# Nanobody variants against the bacterial plasmid stabilization protein ParE

Target, ParE: MTAYGLSLAAEDDLRGIWRYTYDTWGAEQADKYFDQIEACCDAVGAGRARYKSFSALPDGVQIHRCERHYIVWLVGERPIIIAILHERMDFVQRLKDRF

Starting nanobody, numbered sequentially along the chain: QVQLVESGGGLVQAGGSLRLSCAASGRTFLFNAMGWFRQAQGKEREFVATIRLSDGSTYYTNSVKGRFTISRDDATNTVYLQMNSLKPEDTAIYYCAALVGNDDLDVTNVKDFAYWGQGTQVTVSS

Predicted starting complex, target first:
Amino acid sequence: MTAYGLSLAAEDDLRGIWRYTYDTWGAEQADKYFDQIEACCDAVGAGRARYKSFSALPDGVQIHRCERHYIVWLVGERPIIIAILHERMDFVQRLKDRF
Amino acid sequence: QVQLVESGGGLVQAGGSLRLSCAASGRTFLFNAMGWFRQAQGKEREFVATIRLSDGSTYYTNSVKGRFTISRDDATNTVYLQMNSLKPEDTAIYYCAALVGNDDLDVTNVKDFAYWGQGTQVTVSS
């Protein structure tokens, strides 16, 4: 059991990221990138991730930049990651259905 | 890091049975489906069977319908291929494979499967 949870939406984000990276750069690069994402998620679960809070987001939502994506989670004893979004996305718009 | 490890291959007489296993580890939540492919010497790798992990739906190539059954054990992330009434034409290396990022029922192309096992040899003698 990991120190963090993944919502169903965050799992779908990860499948999409994997497919895109695989289609663009191949399986080795997709696996390498996911090692990096996984390390970021572990840091979130351990309380070691540098984070920001934005006034446009609800209380209890924090965000961390991991490589080319933002990891977004609900704070708590066991954080729940609710989104992993590409850095170029309008994440405020993309997050409004995830709370 | 995903690993798929096949086992259960071997030498068997025609009409016999074997059960192949594929144990998955790592980021298995990524998988939409798992399946089996096979490659006979000198031939292209071909689709055998898949199981969709969301609902347990199965799909088979015509030559194995009624003889082979794909199944899974969610508790152990293991997929099985029960092969009955084996024929010499079933002789091949059997590969376990996993599909990511595609939820279509009839995906049978090798290029669409993201992860592969090392393969296990099945030899059916007459």
């Amino acid at each position: 059991m990991t120190a963090y949870g993944l919502s169903l939406a965050a799992e779908d984000d990860l499948r999409g990221i994997w497919r895109y990276t695989y289609d663009t750069w191949g399986a080795e690069q997709a696996d390498k990138y996911f090692d990096q994402i996984e390390a970021c998620c572990d840091a979130v679960g351990a309380g070691r991730a540098r984070y920001k809070s934005f006034s446009a987001l609800p209380d209890g939502v924090q965000i961390h930049r991991c490589e080319r994506h933002y990891i977004v989670w609900l704070v708590g004893e066991r954080p729940i990651i609710i989104a992993i979004l590409h850095e170029r996305m309008d994440f405020v718009q993309r997050l409004k259905d995830r709370f | 890091q995903v690993q798929l490890v096949e086992s259960g291959g071997g030498l068997v007489q025609a009409g016999g049975s074997l059960r192949l296993s594929c144990a998955a580890s790592g980021r298995t939540f990524l998988f939409n489906a798992m399946g089996w492919f096979r490659q006979a010497q000198g031939k292209e790798r071909e689709f055998v069977a898949t199981i969709r992990l969301s609902d347990g739906s199965t799909y088979y190539t015509n030559s194995v319908k009624g003889r082979f059954t794909i199944s899974r054990d969610d508790a152990t992330n293991t997929v099985y291929l029960q092969m009955n009434s084996l024929k010499p034409e079933d002789t091949a290396i059997y590969y376990c494979a996993a599909l990511v990022g595609n939820d279509d029922l009839d995906v049978t192309n090798v290029k669409d499967f993201a992860y592969w096992g090392q393969g296990t040899q099945v030899t059916v003698s007459s």

The site was largely helical, combining ParE's nonpolar L6, L14, W18, Y22 and F34 with basic R15 and R19 and acidic E11, D31, D35 and E38. The nanobody approached through two loops, CDR1 and CDR3. All structures and binding effects described here came from computation rather than measurement.

## L30→D, L99→P, F113→L and A114→S

Relative to the starting design, L30→D, L99→P, F113→L and A114→S together made the nanobody a poorer predicted binder, with no reliable pose. In CDR1, L30 had rested against ParE's L14, R15, W18 and F34. In CDR3, A114 had met target W18, while L99 and F113 were peripheral. Charge in a nonpolar patch or proline in the loop could have been responsible.

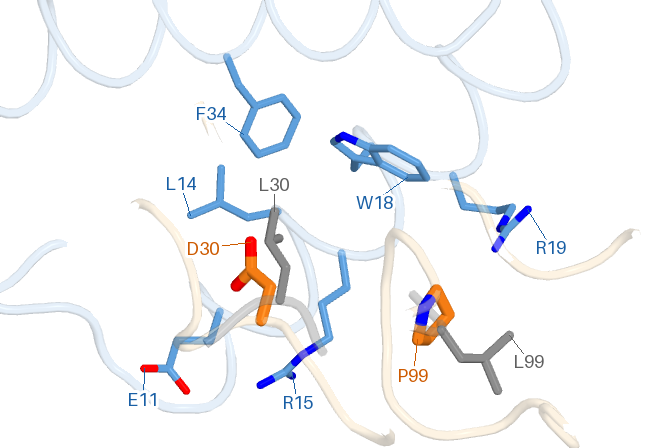
L30→D and L99→P overlaid on the earlier pose near target L14, W18, R19 and F34, with old side chains gray, new ones orange and target residues blue. Here and below, any dashes link polar atoms that lie close in one sampled model; the text goes by what most predictions agree on, which may be fewer bonds.

## F29→Y

In the F29→Y variant, predicted recognition of ParE was better. Tyrosine kept this CDR1 position's packing against target L6 and L14 and its backbone hydrogen bond to R15, but exchanged contact with E11 for packing and a hydrogen bond with E38. Binder R27 also gained bonds to target D31. The added hydroxyl plausibly suited the acidic rim of the nonpolar patch. This variant became the current lead.

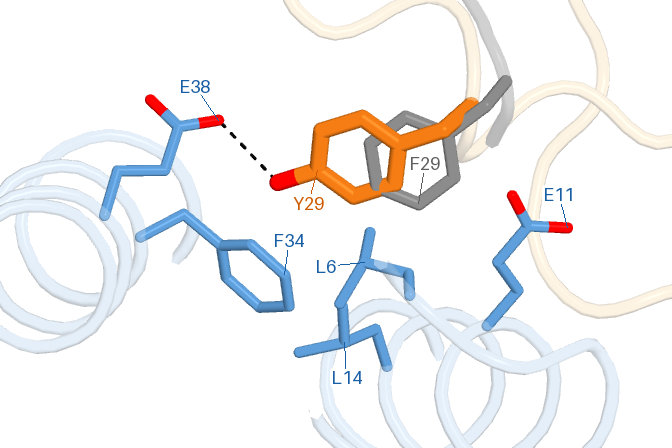
F29→Y with target L6, E11, L14, F34 and E38.

## R27→Q and L99→S

Modeling suggested that, upon R27→Q and L99→S, the binder lost much of its affinity, and its placement became uncertain. R27 in CDR1 had formed salt bridges with ParE's D31, D35 and E38, which neutral glutamine cannot do. L99 had no stable target contact, although an effect on CDR3 shape remained possible.

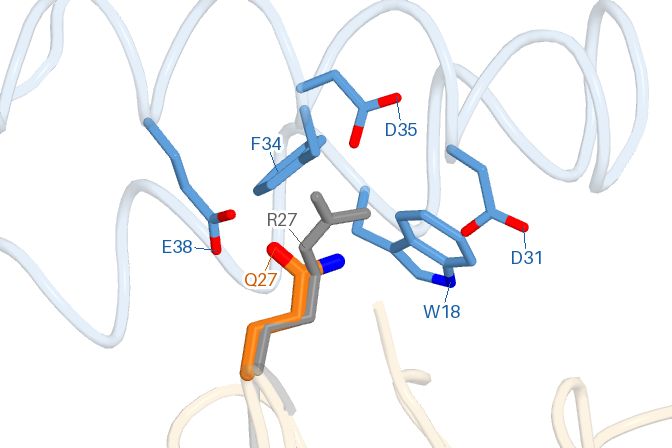
R27→Q overlaid on the earlier pose near target D31, F34, D35 and E38.

## Y29→A

For Y29→A, predicted binding was greatly weakened relative to the current lead, and no dependable pose emerged. A methyl group presumably could not replace the ring against target L6 and L14, and it offered no hydrogen bond to E38.

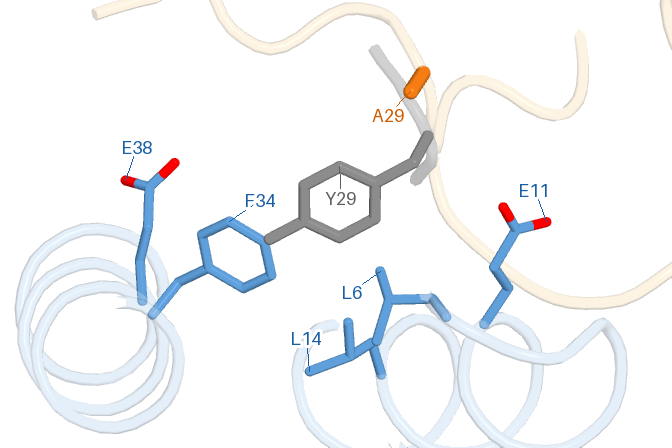
Y29→A with target L6, L14, F34 and E38.

## V100→D

With V100→D, affinity was expected to fall sharply, and the complex could not be modeled with confidence. This CDR3 valine had packed against target W18 while its backbone bonded to R19. Despite that nearby arginine, a carboxylate probably suited the tryptophan's surface poorly.

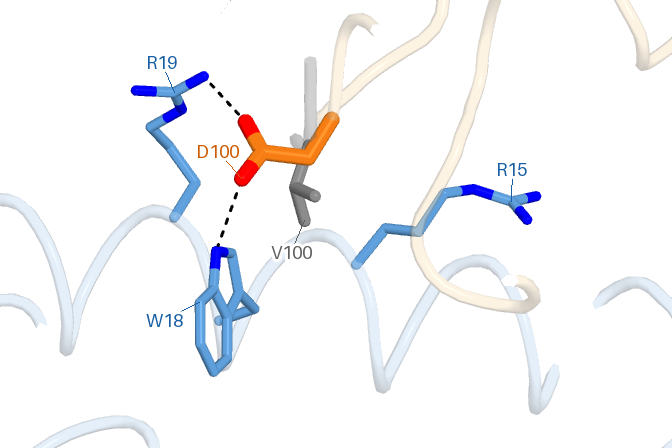
V100→D with target R15, W18 and R19.

## L30→F

In the modeled complex, L30→F was an affinity-reducing edit. Phenylalanine retained target W18 and F34 but lost L14 and R15. Although binder V100 gained contact with R15, Y29 lost its backbone bond to that residue and its packing on E38. The larger ring apparently unsettled CDR1, so hydrophobicity alone seemed insufficient.

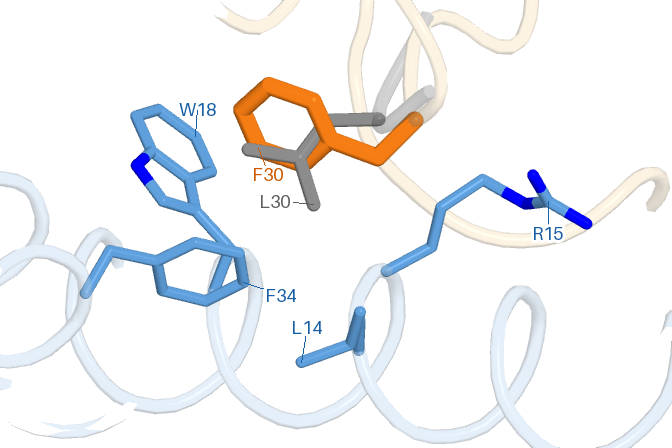
L30→F with target L14, R15, W18 and F34.

## R27→K

Relative to the current lead, R27→K made the nanobody a poorer predicted binder. Lysine preserved the salt bridges to target D35 and E38 but lost D31, and binder Y29 disengaged from E38. Arginine's broad guanidinium group seemed to span the acidic cluster better than a single amine.

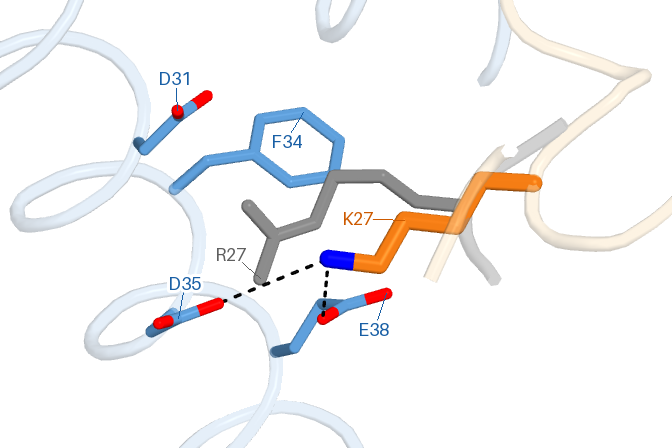
R27→K with target D31, F34, D35 and E38.

## R27→S, L99→I, V100→A and Y115→F

In the variant combining R27→S, L99→I, V100→A and Y115→F, predicted recognition was far poorer, without a trustworthy pose. The edits removed the charge facing ParE's acidic cluster, shortened a side chain lying on W18, and deleted the hydroxyl of binder Y115, which had bonded to target D31. Position 99 had no lasting target contact. The individual costs could not be separated.

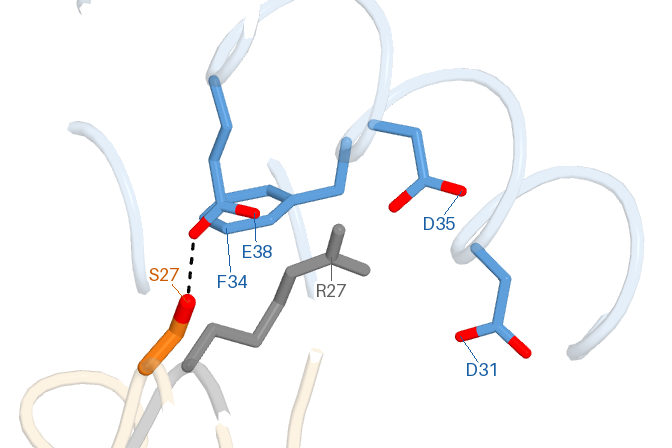
R27→S with target D31, F34, D35 and E38.

## G101→E

Modeling suggested that, upon G101→E, the binder lost affinity. The CDR3 glycine had only grazed target R15 and R19, whereas glutamate formed a salt bridge with R19. The contacts therefore did not explain the loss.

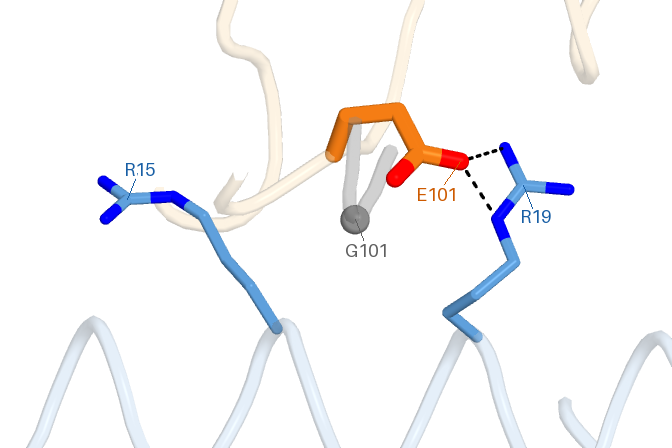
G101→E with target R15 and R19.

## Y29→N and L30→Y

For Y29→N with L30→Y, computed binding was weakened. Asparagine kept the backbone bond to target R15 but lost L6, L14 and E38. Tyrosine at position 30 met L14 and F34 and bonded to R15 through its backbone, but left W18. Binder A114 gained target Y22, yet reduced CDR1 packing probably outweighed the additions.

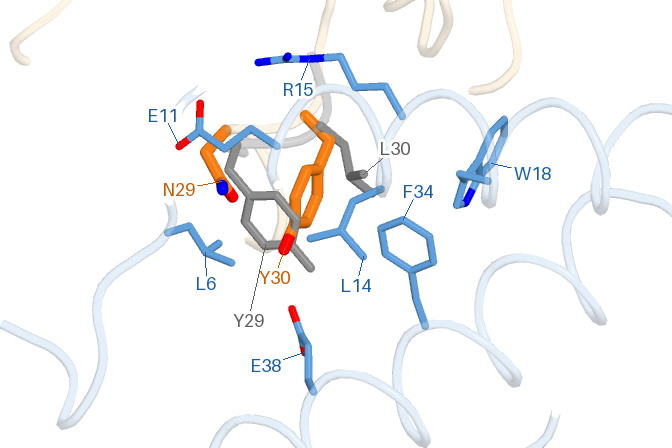
Y29→N and L30→Y with target L6, L14, R15, W18, F34 and E38.

## Y29→R and F31→M

With Y29→R and F31→M, affinity was expected to drop steeply, and the binding mode was unresolved. Arginine replaced the ring that had covered target L6 and L14, while binder F31 had merely brushed R15. Loss of the ring was the likelier cause, though this variant did not isolate it.

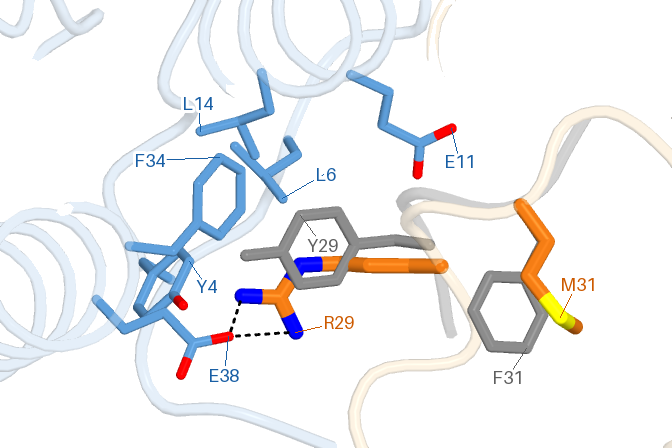
Y29→R and F31→M with target L6, E11, L14, F34 and E38.

## N32→Y and G101→T

In the modeled complex, N32→Y with G101→T was an affinity-enhancing combination. Position 32 in CDR1 remained marginal to target R15, but threonine packed against R19. Binder V100, N102 and A114 gained contacts with target R15, G16 and Y22, respectively, suggesting a more closely seated CDR3. Both edits were carried into the current lead, their contributions unseparated.

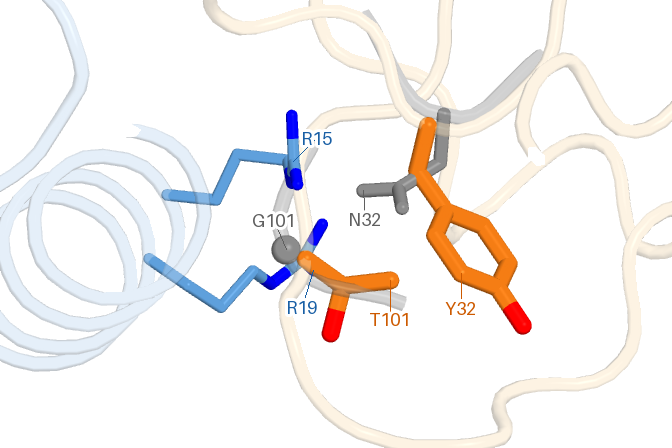
N32→Y and G101→T with target R15 and R19.

## T101→G and D112→N

Relative to the current lead, T101→G with D112→N made the nanobody a much poorer predicted binder. Glycine gave up the packing on target R19, and binder V100 and N102 lost R15 and G16. Position 112 in CDR3 kept its backbone bond to R19, so the lost contacts pointed tentatively to removal of the threonine.

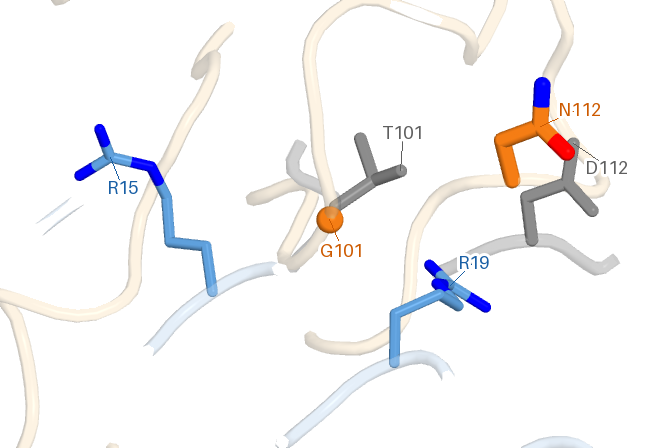
T101→G and D112→N with target R15 and R19.

## F31→L, V110→P, D112→N and A114→V

In the variant carrying F31→L, V110→P, D112→N and A114→V, predicted recognition was better. Position 31 still grazed target R15, 110 stayed clear, 112 kept its backbone bond to R19, and 114 still met W18 and Y22. Binder framework residue Q1 gained packing on target D31, while Y115 lost a hydrogen bond to W18. Valine may have filled the aromatic surface better, but the contacts singled out no edit. All four entered the current lead, showing that D112→N was tolerated in this setting.

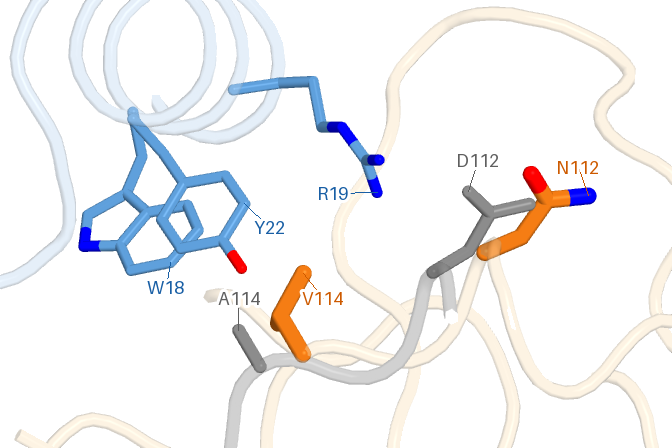
A114→V and D112→N with target W18, R19 and Y22.

## V107→P

Modeling suggested that, upon V107→P, the binder retained about the same affinity. Neither residue at this CDR3 position steadily touched ParE, and binder Q1 lost its packing on target D31 without evident cost. The edit was not adopted.

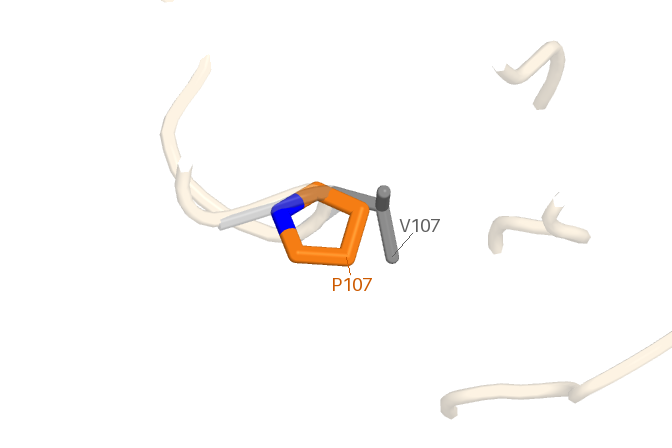
V107→P, with no target residue close enough to be drawn.

## D103→G

For D103→G, predicted binding was essentially unchanged. Neither aspartate nor glycine maintained contact with ParE, so charge at this CDR3 position appeared dispensable. The current lead was kept.

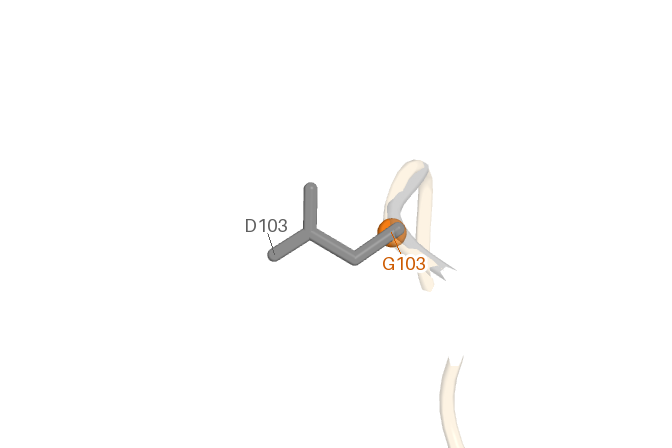
D103→G, with no target residue near enough to appear.

## The final design and what ParE favored

The best design carried F29→Y, F31→L, N32→Y, G101→T, V110→P, D112→N and A114→V. Its predicted binding was far better than that of the starting nanobody, although the interface was modeled with only moderate confidence.

Final sequence: QVQLVESGGGLVQAGGSLRLSCAASGRTYLLYAMGWFRQAQGKEREFVATIRLSDGSTYYTNSVKGRFTISRDDATNTVYLQMNSLKPEDTAIYYCAALVTNDDLDVTNPKNFVYWGQGTQVTVSS

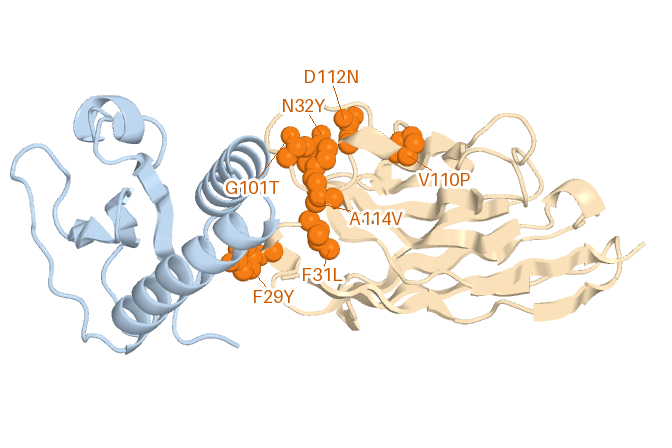
The final complex, with ParE pale blue, the nanobody pale orange and side chains differing from the start as orange spheres.

In CDR1, the predictions favored arginine at 27 to span ParE's D31, D35 and E38; tyrosine at 29 to cover L6 and L14 while bonding to E38; and leucine at 30 against L14, W18 and F34.

In CDR3, they favored nonpolar V100 against target W18, with V114 and Y115 also on that ring and backbone bonds from positions 100 and 112 to R19. Threonine at 101 and valine at 114 had support only in combination with other edits. Positions 103 and 107 each tolerated the substitution tried.

The predictions argued against replacing the arginine at 27, even with lysine, removing the ring at 29, or placing an aromatic residue at 30. They also disfavored acidic residues at 100 and 101, even where a salt bridge to ParE's R19 could form.